# Designing a minibinder for a lamprey cystatin-B-like protein

The covered surface of the target, a cystatin-B-like protein from lampreys (Petromyzontidae), takes in its N-terminal segment, several strands, and neighboring loops and a short helical turn. An 89-residue minibinder meets it mainly with helices 3 and 4. All structures and binding effects here are computed, and only experiments could confirm them.

Target sequence: MLCGGTHKVQTATADIQKIAEEMKSHAEEKTGKKFTVFEAKTFTTQVVAGTNYFIKVHVGNEEYIHLRVYEPLPHTNQKRSLHSVEHPKQLGDELKYFG

Starting binder: PSRLIREGLRLLRRMARHVAEGRDEELFRDYDEFIRVMEQYLKENGYSEEEVRNVVGTYKRLREAAKTASPEMRNKLLAYAEKIVRIVA

Modelled complex:
Amino acid sequence: MLCGGTHKVQTATADIQKIAEEMKSHAEEKTGKKFTVFEAKTFTTQVVAGTNYFIKVHVGNEEYIHLRVYEPLPHTNQKRSLHSVEHPKQLGDELKYFG
Amino acid sequence: PSRLIREGLRLLRRMARHVAEGRDEELFRDYDEFIRVMEQYLKENGYSEEEVRNVVGTYKRLREAAKTASPEMRNKLLAYAEKIVRIVA
């Protein structure tokens, strides 16, 4: 696999919820939706000259979205950015790499 | 946590002390040992060759950035290295 696989899927932590909240408005912009529920459930990562986070977020009514968030290395002085969103998703949809 | 993860975390704490005390040679010697420890951990714990290259490569980028970094930035680079330890552990 040229870009490598993601690591094991883990339960979201407080830090992951914080990352999700930072991206909430960007996810609303990309999806055209307004989320009153935005709870990170699980995540996986890919470390490649920075860190890609793939996060499963519950958005209410048994509906989910998957976020891809890029976190650059500190010396670049760049902020985390929302690369892409997959929506709608279900709880059972596998959390994995997407472009 | 595994013995190699504990050793990696111990090295990161020692590196933070070297940053605070301005001990550059010791800092970079410890970076090299830390990278070696983490590479061994990854190889022994089921990571693919590509994943090992990517993680080790990222640590090497942190080390390279540290060469010209302020003490404040050096501490941020070490915190990032620790975050990766938690990701892969």

Every mutation is in the binder. Each trial is compared with the parent, the best design so far.

## The target's N-terminal segment and strands

Trial 1. Binder Glu51, in helix 3, grazes target Gly5 and Thr6. Can I order glutamate 51 to glutamine without worrying about losing binding?

Prediction: Yes, binding should hold steady. Gln51 hydrogen-bonds to the target's Gly5 backbone, apparently to little effect, and the parent stays.

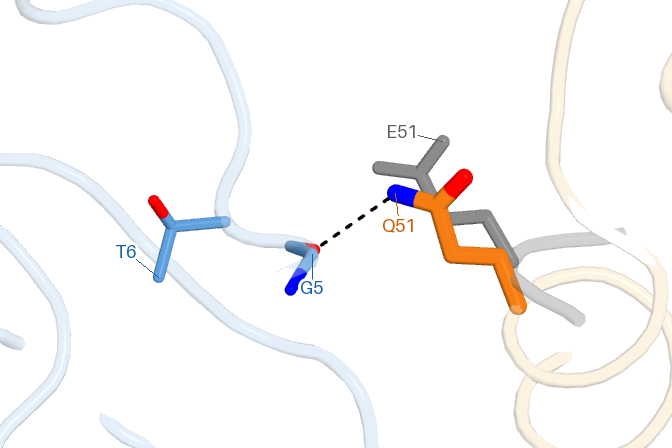
Glutamate 51 to glutamine beside Gly5 and Thr6, with the old side chain gray, the new one orange and target residues blue. In every panel, a dashed line is a polar contact in that particular model; the description keeps to bonds found in a majority of the models.

Trial 2. In helix 4, Tyr80 hydrogen-bonds to target Thr51 and Glu71 and rests against Leu73 and Pro74, while Ile84 touches Val47. I'm worried that tyrosine 80 to lysine with isoleucine 84 to serine might wreck binding. Should I be?

Prediction: Yes, binding is expected to worsen sharply. No reliable complex emerges, plausibly because both the ring's interactions and a hydrophobic neighbor are gone.

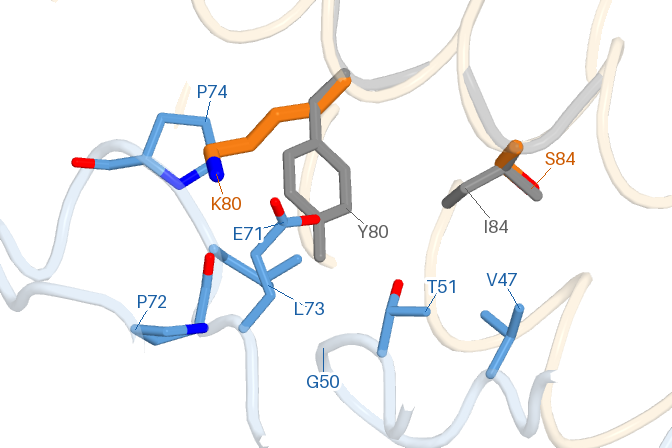
Tyrosine 80 to lysine and isoleucine 84 to serine, overlaid on the parent's pose near target Val47, Thr51 and Glu71.

Trial 3. Glu50 hydrogen-bonds to the target's Gly4 backbone, and Lys76 brushes Pro74. Judge glutamate 50 to threonine with lysine 76 to tryptophan: does binding drop?

Prediction: Yes, it falls steeply, and the binder's placement becomes uncertain. Threonine may be too short or tryptophan too bulky, but their effects cannot be separated.

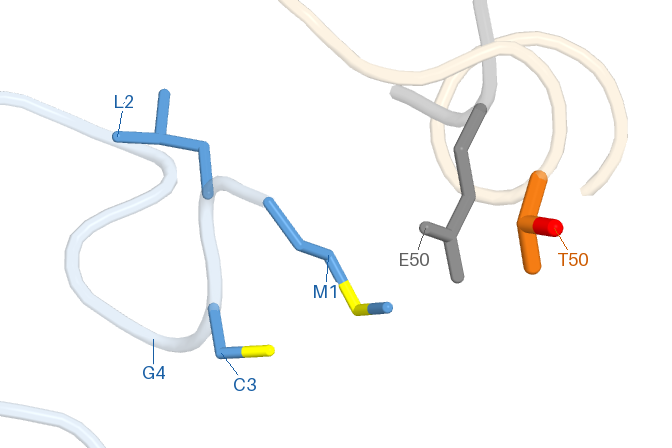
Glutamate 50 to threonine beside target Met1 through Gly4.

Trial 4. Tyr47 contacts target His7, Glu51 grazes Gly5 and Thr6, Asn54 meets Val48, and Ile87 lies on Thr45 and Val47. Can I safely order tyrosine 47 to histidine, glutamate 51 to threonine, asparagine 54 to tryptophan and isoleucine 87 to aspartate together?

Prediction: Yes, binding should stay about level. His47 has no lasting contact and Thr51 only faint ones, but Trp54 also reaches target Cys3, and Asp87 hydrogen-bonds to Thr45. Binder Tyr80 loses its hydrogen bonds to target Glu71. Gains and losses may cancel, and the parent stays.

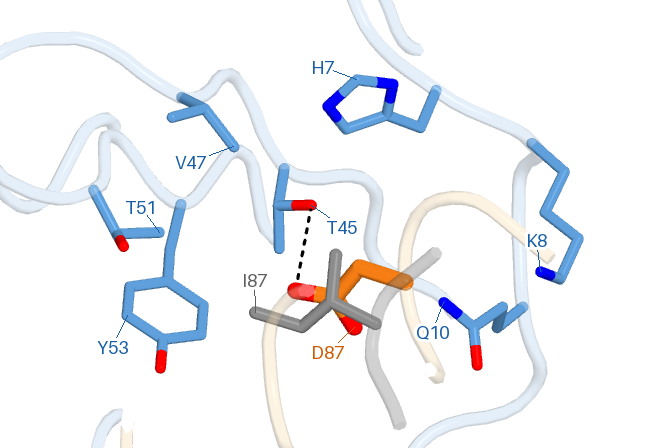
Isoleucine 87 to aspartate near target Thr45, Val47 and Tyr53.

Trial 5. Asn54 touches target Val48, Val55 and Ile87 touch Val47, and Lys83 forms a salt bridge with Glu71. Should I fear combining asparagine 54 to alanine, valine 55 to serine, lysine 83 to glutamine and isoleucine 87 to valine?

Prediction: Yes, binding looks much weaker. Ala54 and Ser55 scarcely reach target Val47, and Val87 leaves it, keeping Thr45. Gln83 hydrogen-bonds to target Tyr53 and Glu71 but cannot pair charges. Thinner packing and the lost salt bridge may both contribute.

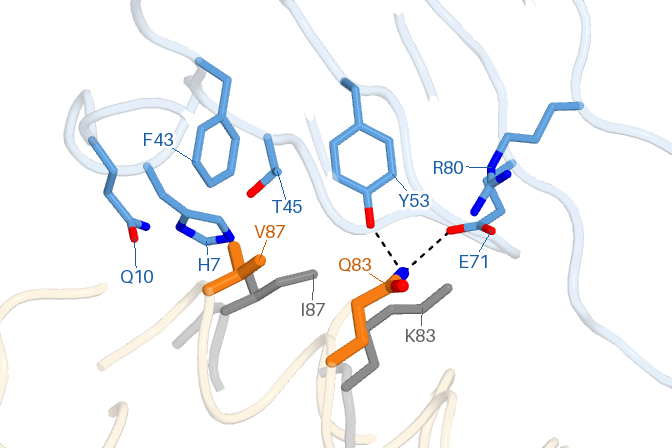
Isoleucine 87 to valine and lysine 83 to glutamine near target Thr45, Tyr53 and Glu71.

## The target's loops and the adjoining sheet

Trial 6. Arg61, in helix 3, leans on target Ala49 and Leu73. Judge arginine 61 to isoleucine: does binding drop?

Prediction: No, it climbs. Ile61 keeps both contacts, and binder Thr58 now reaches target Leu73 too. This nonpolar patch probably suits a hydrocarbon side chain better than a charged one. The variant becomes the parent.

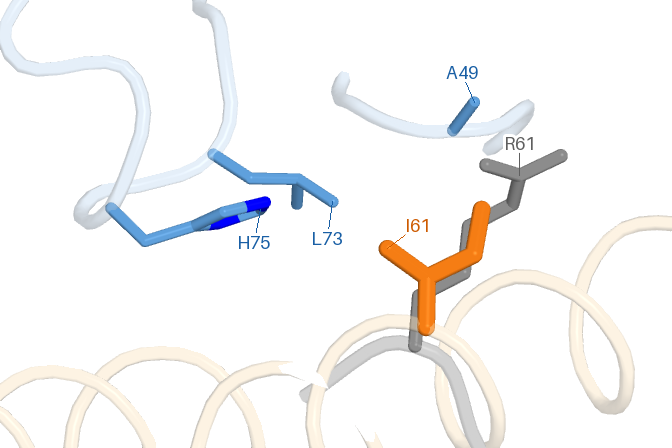
Arginine 61 to isoleucine beside target Ala49, Leu73 and His75.

Trial 7. Lys76 skims target Pro74, and Leu77 sits against it. Can I order lysine 76 to arginine with leucine 77 to tyrosine without losing binding?

Prediction: No, binding likely drops a long way. Arg76 still only skims target Pro74, while Tyr77 touches Pro74 and His75. Binder Asn54 and Thr58 lose contacts along the target's Val47 to Ala49 stretch, suggesting that the added bulk shifts the binder.

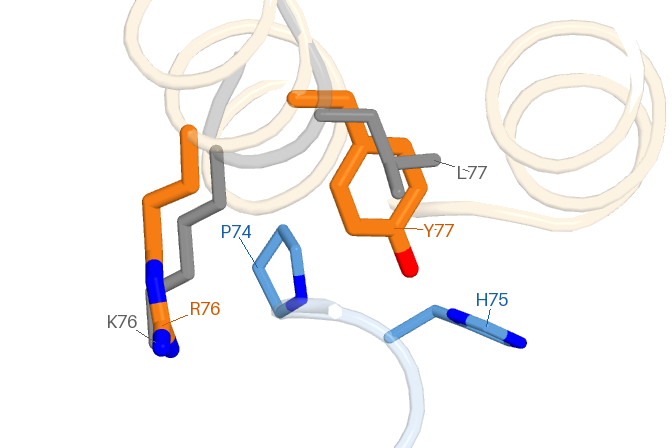
Lysine 76 to arginine and leucine 77 to tyrosine beside target Pro74 and His75.

Trial 8. In this parent, Glu51 touches target Gly5 and Ile87 touches Val47. Might glutamate 51 to glutamine with isoleucine 87 to phenylalanine wreck binding?

Prediction: No, the pair should enhance it. Phe87 spreads over target Phe43, Thr45, Thr51 and Tyr53, and Gln51 bonds to the Gly5 backbone. Since glutamine alone changed little earlier, the ring covering this partly aromatic surface is the likelier cause. Both mutations carry forward.

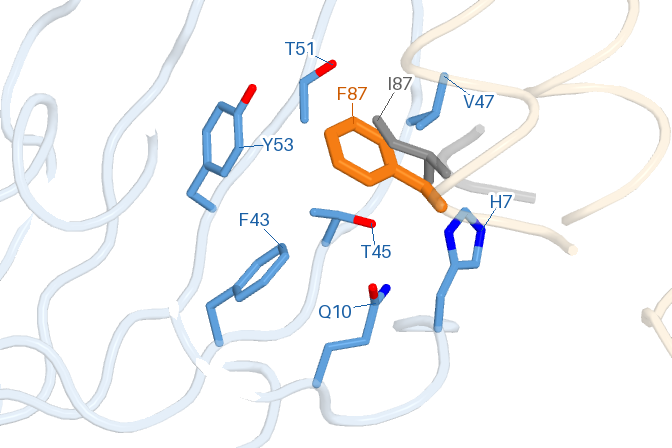
Isoleucine 87 to phenylalanine near target Phe43, Thr45, Thr51 and Tyr53.

Trial 9. Tyr80 hydrogen-bonds to target Thr51 and Glu71, and Phe87 covers the patch around Phe43. Judge tyrosine 80 to tryptophan with phenylalanine 87 to serine: does binding drop?

Prediction: Yes, heavily. Trp80 occupies the same site without the hydrogen bonds, and Ser87 only grazes target His7 and Val47. Either loss could be responsible.

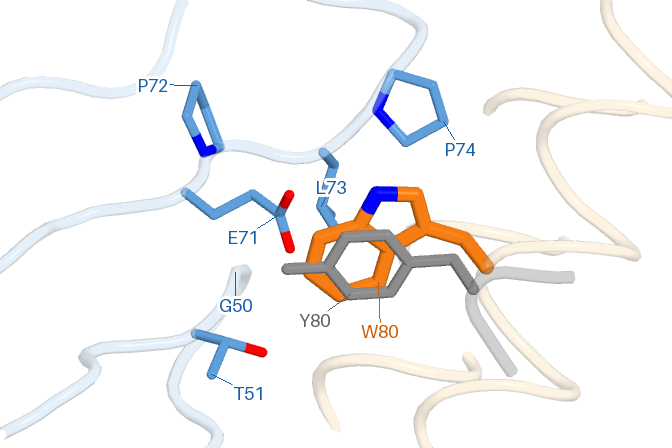
Tyrosine 80 to tryptophan near target Thr51, Glu71, Leu73 and Pro74.

Trial 10. Asn54 rests on target Val48. Can I order asparagine 54 to phenylalanine without worry?

Prediction: No, binding likely drops. Phe54 keeps target Val48 and adds Cys3, so the contacts do not explain the decline. Tryptophan made the same contacts in trial 4 with no net loss, though alongside other mutations.

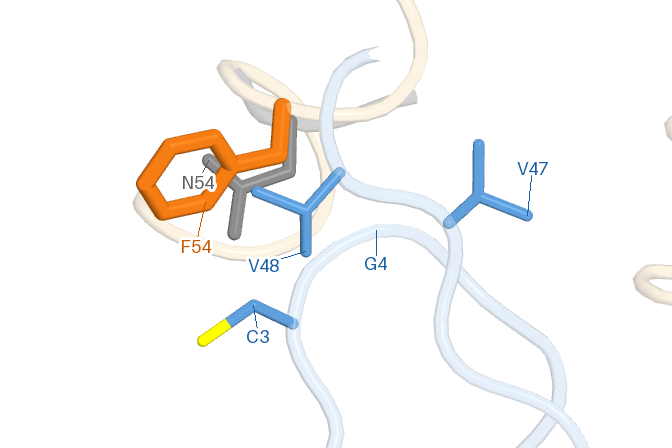
Asparagine 54 to phenylalanine near target Cys3 and Val48.

## Along binder helices 3 and 4

Trial 11. Val52 has no consistent contact with the target. Should I worry about valine 52 to isoleucine?

Prediction: No, it seems to leave binding alone. Ile52 also stays clear of the target, which probably explains why. The parent is unchanged.

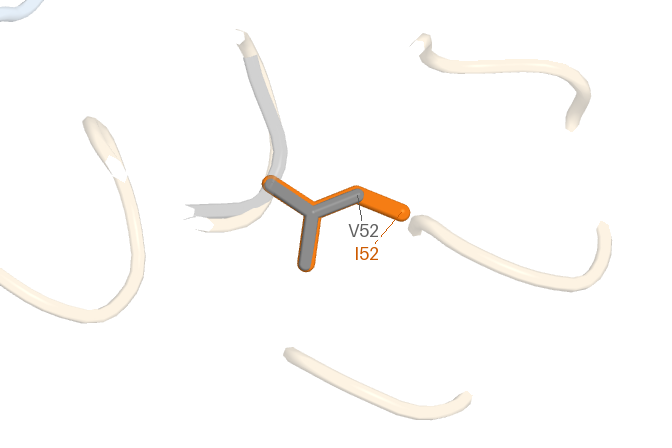
Valine 52 to isoleucine, with no target residue near enough to draw.

Trial 12. Ala65 touches target His75, and Tyr80 lies between Thr51, Glu71, Leu73 and Pro74. Judge alanine 65 to glutamine with tyrosine 80 to glycine: does binding drop?

Prediction: Yes, drastically, with no dependable binding position found. Glycine removes the whole ring and can destabilize a helix, though the larger Gln65 may share the blame.

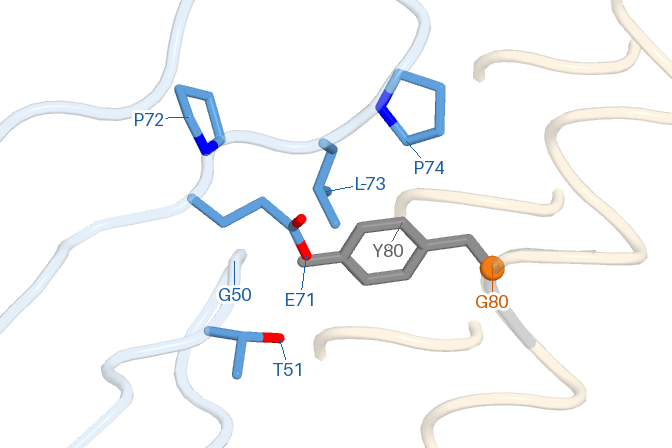
Tyrosine 80 to glycine, overlaid on the parent's pose near target Thr51, Glu71 and Pro74.

Trial 13. Tyr80 hydrogen-bonds to target Thr51 and Glu71, while Lys83 pairs with Glu71 and bonds to Tyr53. Can I order tyrosine 80 to phenylalanine with lysine 83 to methionine and keep binding?

Prediction: No, binding likely falls far. Phe80 retains most of the packing but has no hydroxyl, and Met83 makes only glancing contacts. With similar shapes in place, the missing polar interactions are the probable cause.

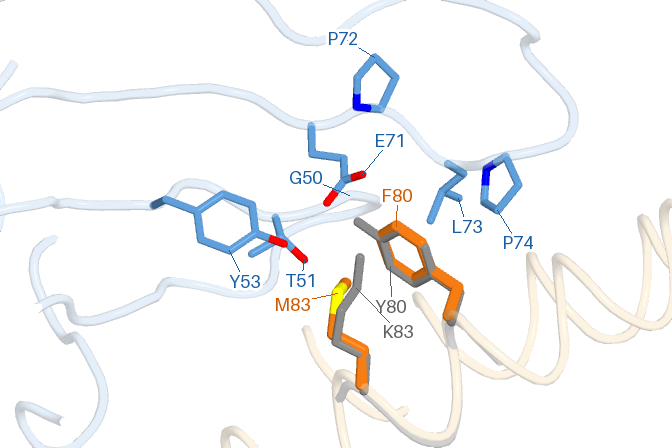
Tyrosine 80 to phenylalanine and lysine 83 to methionine near target Thr51, Tyr53 and Glu71.

Trial 14. Asn54, Thr58 and Ile61 line the target's Val47 to Ala49 stretch, and Phe87 sits by Phe43. Could asparagine 54 to glutamate, threonine 58 to leucine, isoleucine 61 to glutamate and phenylalanine 87 to glutamate together wreck binding?

Prediction: Yes, binding is expected to be far worse, and no convincing complex forms. Three new charges face largely nonpolar surfaces, and leucine cannot make Thr58's hydrogen bond to the target's Ala49 backbone. Any of these could contribute.

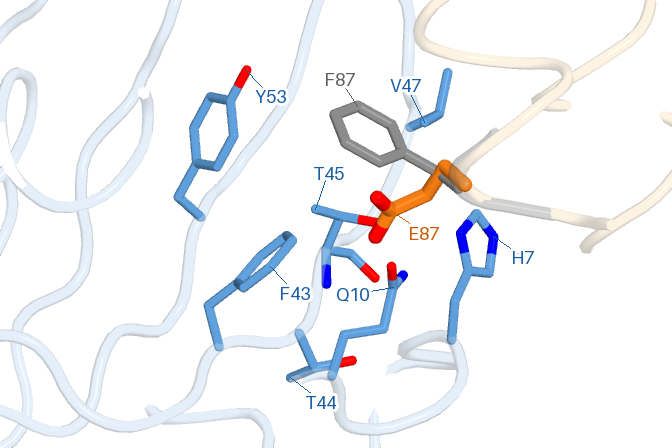
Phenylalanine 87 to glutamate, overlaid on the parent's pose near target Phe43, Thr45 and Tyr53.

Trial 15. Thr58 nestles against target Val47, Ala49 and Leu73, and Met73 touches Pro74 and His75. Judge threonine 58 to methionine with methionine 73 to tyrosine: does binding drop?

Prediction: Yes, severely. The model cannot place the binder with confidence. Both larger side chains may crowd the interface, and position 58 again loses its hydroxyl.

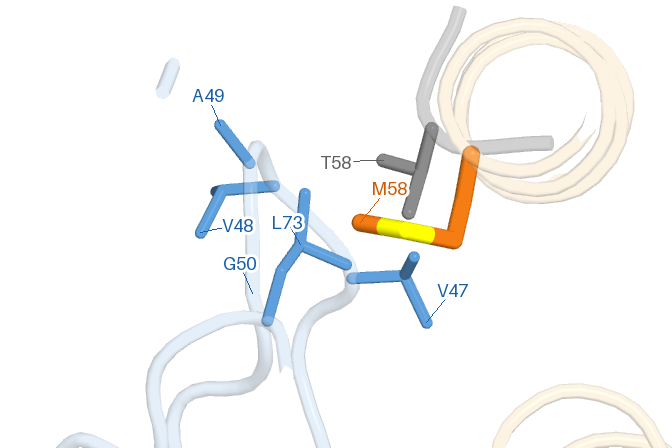
Threonine 58 to methionine near target Val47, Ala49 and Leu73.

Trial 16. Tyr47 contacts target His7, Lys60 has no regular partner, Leu62 touches Leu73, and Lys76 brushes Pro74. Can I safely order tyrosine 47 to histidine, lysine 60 to glutamate, leucine 62 to methionine and lysine 76 to arginine together?

Prediction: Yes, binding should improve. Arg76 now settles on target Pro74, Met62 keeps Leu73, and Glu60 remains uninvolved. His47 only brushes target His7, which binder Gln51 now contacts. Closer packing may help, but no single mutation can be credited. Arginine's presence here suggests Tyr77 was the problem in trial 7. All four carry forward.

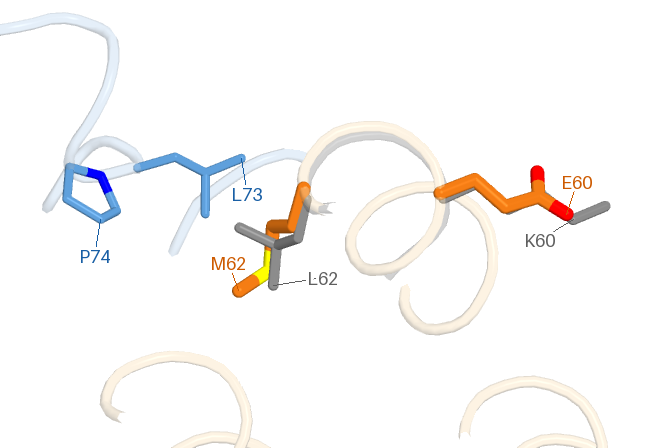
Leucine 62 to methionine and lysine 60 to glutamate, with target Leu73 and Pro74.

Trial 17. Met73 and Arg76 touch target Pro74, Arg86 grazes Lys8 and Gln10, and Ala89's backbone bonds to Lys8. Should I fear combining methionine 73 to leucine, arginine 76 to methionine, arginine 86 to glycine and alanine 89 to serine?

Prediction: Yes, binding looks far weaker, and no trustworthy arrangement emerges. Altered packing on target Pro74 or a helix loosened by glycine could explain it.

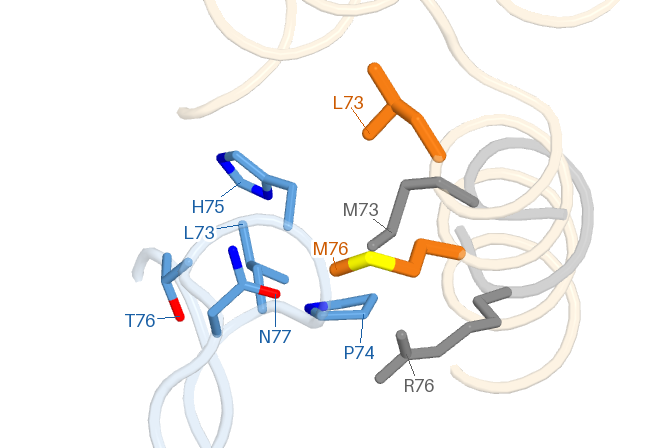
Methionine 73 to leucine and arginine 76 to methionine, overlaid on the parent's pose near target Pro74 and His75.

## The whole interface

The best design comes from trial 16 and includes the mutations from trials 6 and 8. It has a confidently modelled interface and is predicted to bind far better than the starting binder.

Final binder: PSRLIREGLRLLRRMARHVAEGRDEELFRDYDEFIRVMEQYLKENGHSEEQVRNVVGTYEIMREAAKTASPEMRNRLLAYAEKIVRFVA

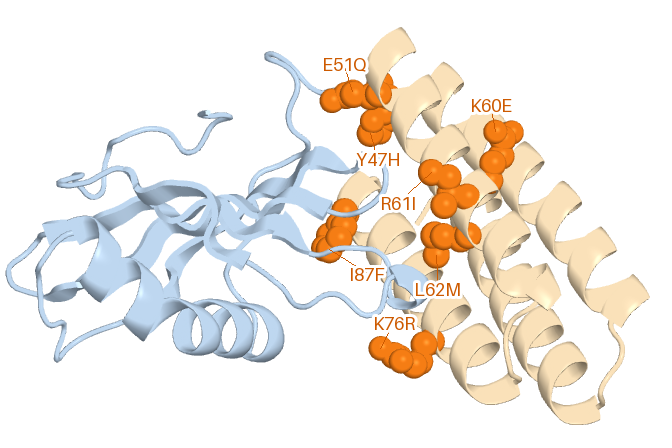
The final complex, with the target pale blue, the binder pale orange and side chains that differ from the start as orange spheres.

The predictions favor a polar center: binder Tyr80 hydrogen-bonding to target Thr51 and Glu71, with Lys83 supplying a positive charge beside Glu71. Around it they favor hydrophobic cover, with Ile61 on target Ala49 and Leu73, Val55 and Ile84 on Val47, and Phe87 over Phe43 and Tyr53. Position 58 appears to suit a small threonine that can bond to the target's Ala49 backbone. Binder Met73, Arg76 and Leu77 surround target Pro74.

The predictions argue against phenylalanine at binder position 54. They also disfavor replacing Tyr80, neutralizing Lys83, enlarging Thr58 and placing bulky rings at 73, 76 or 77, although these warnings all rest on combined mutations.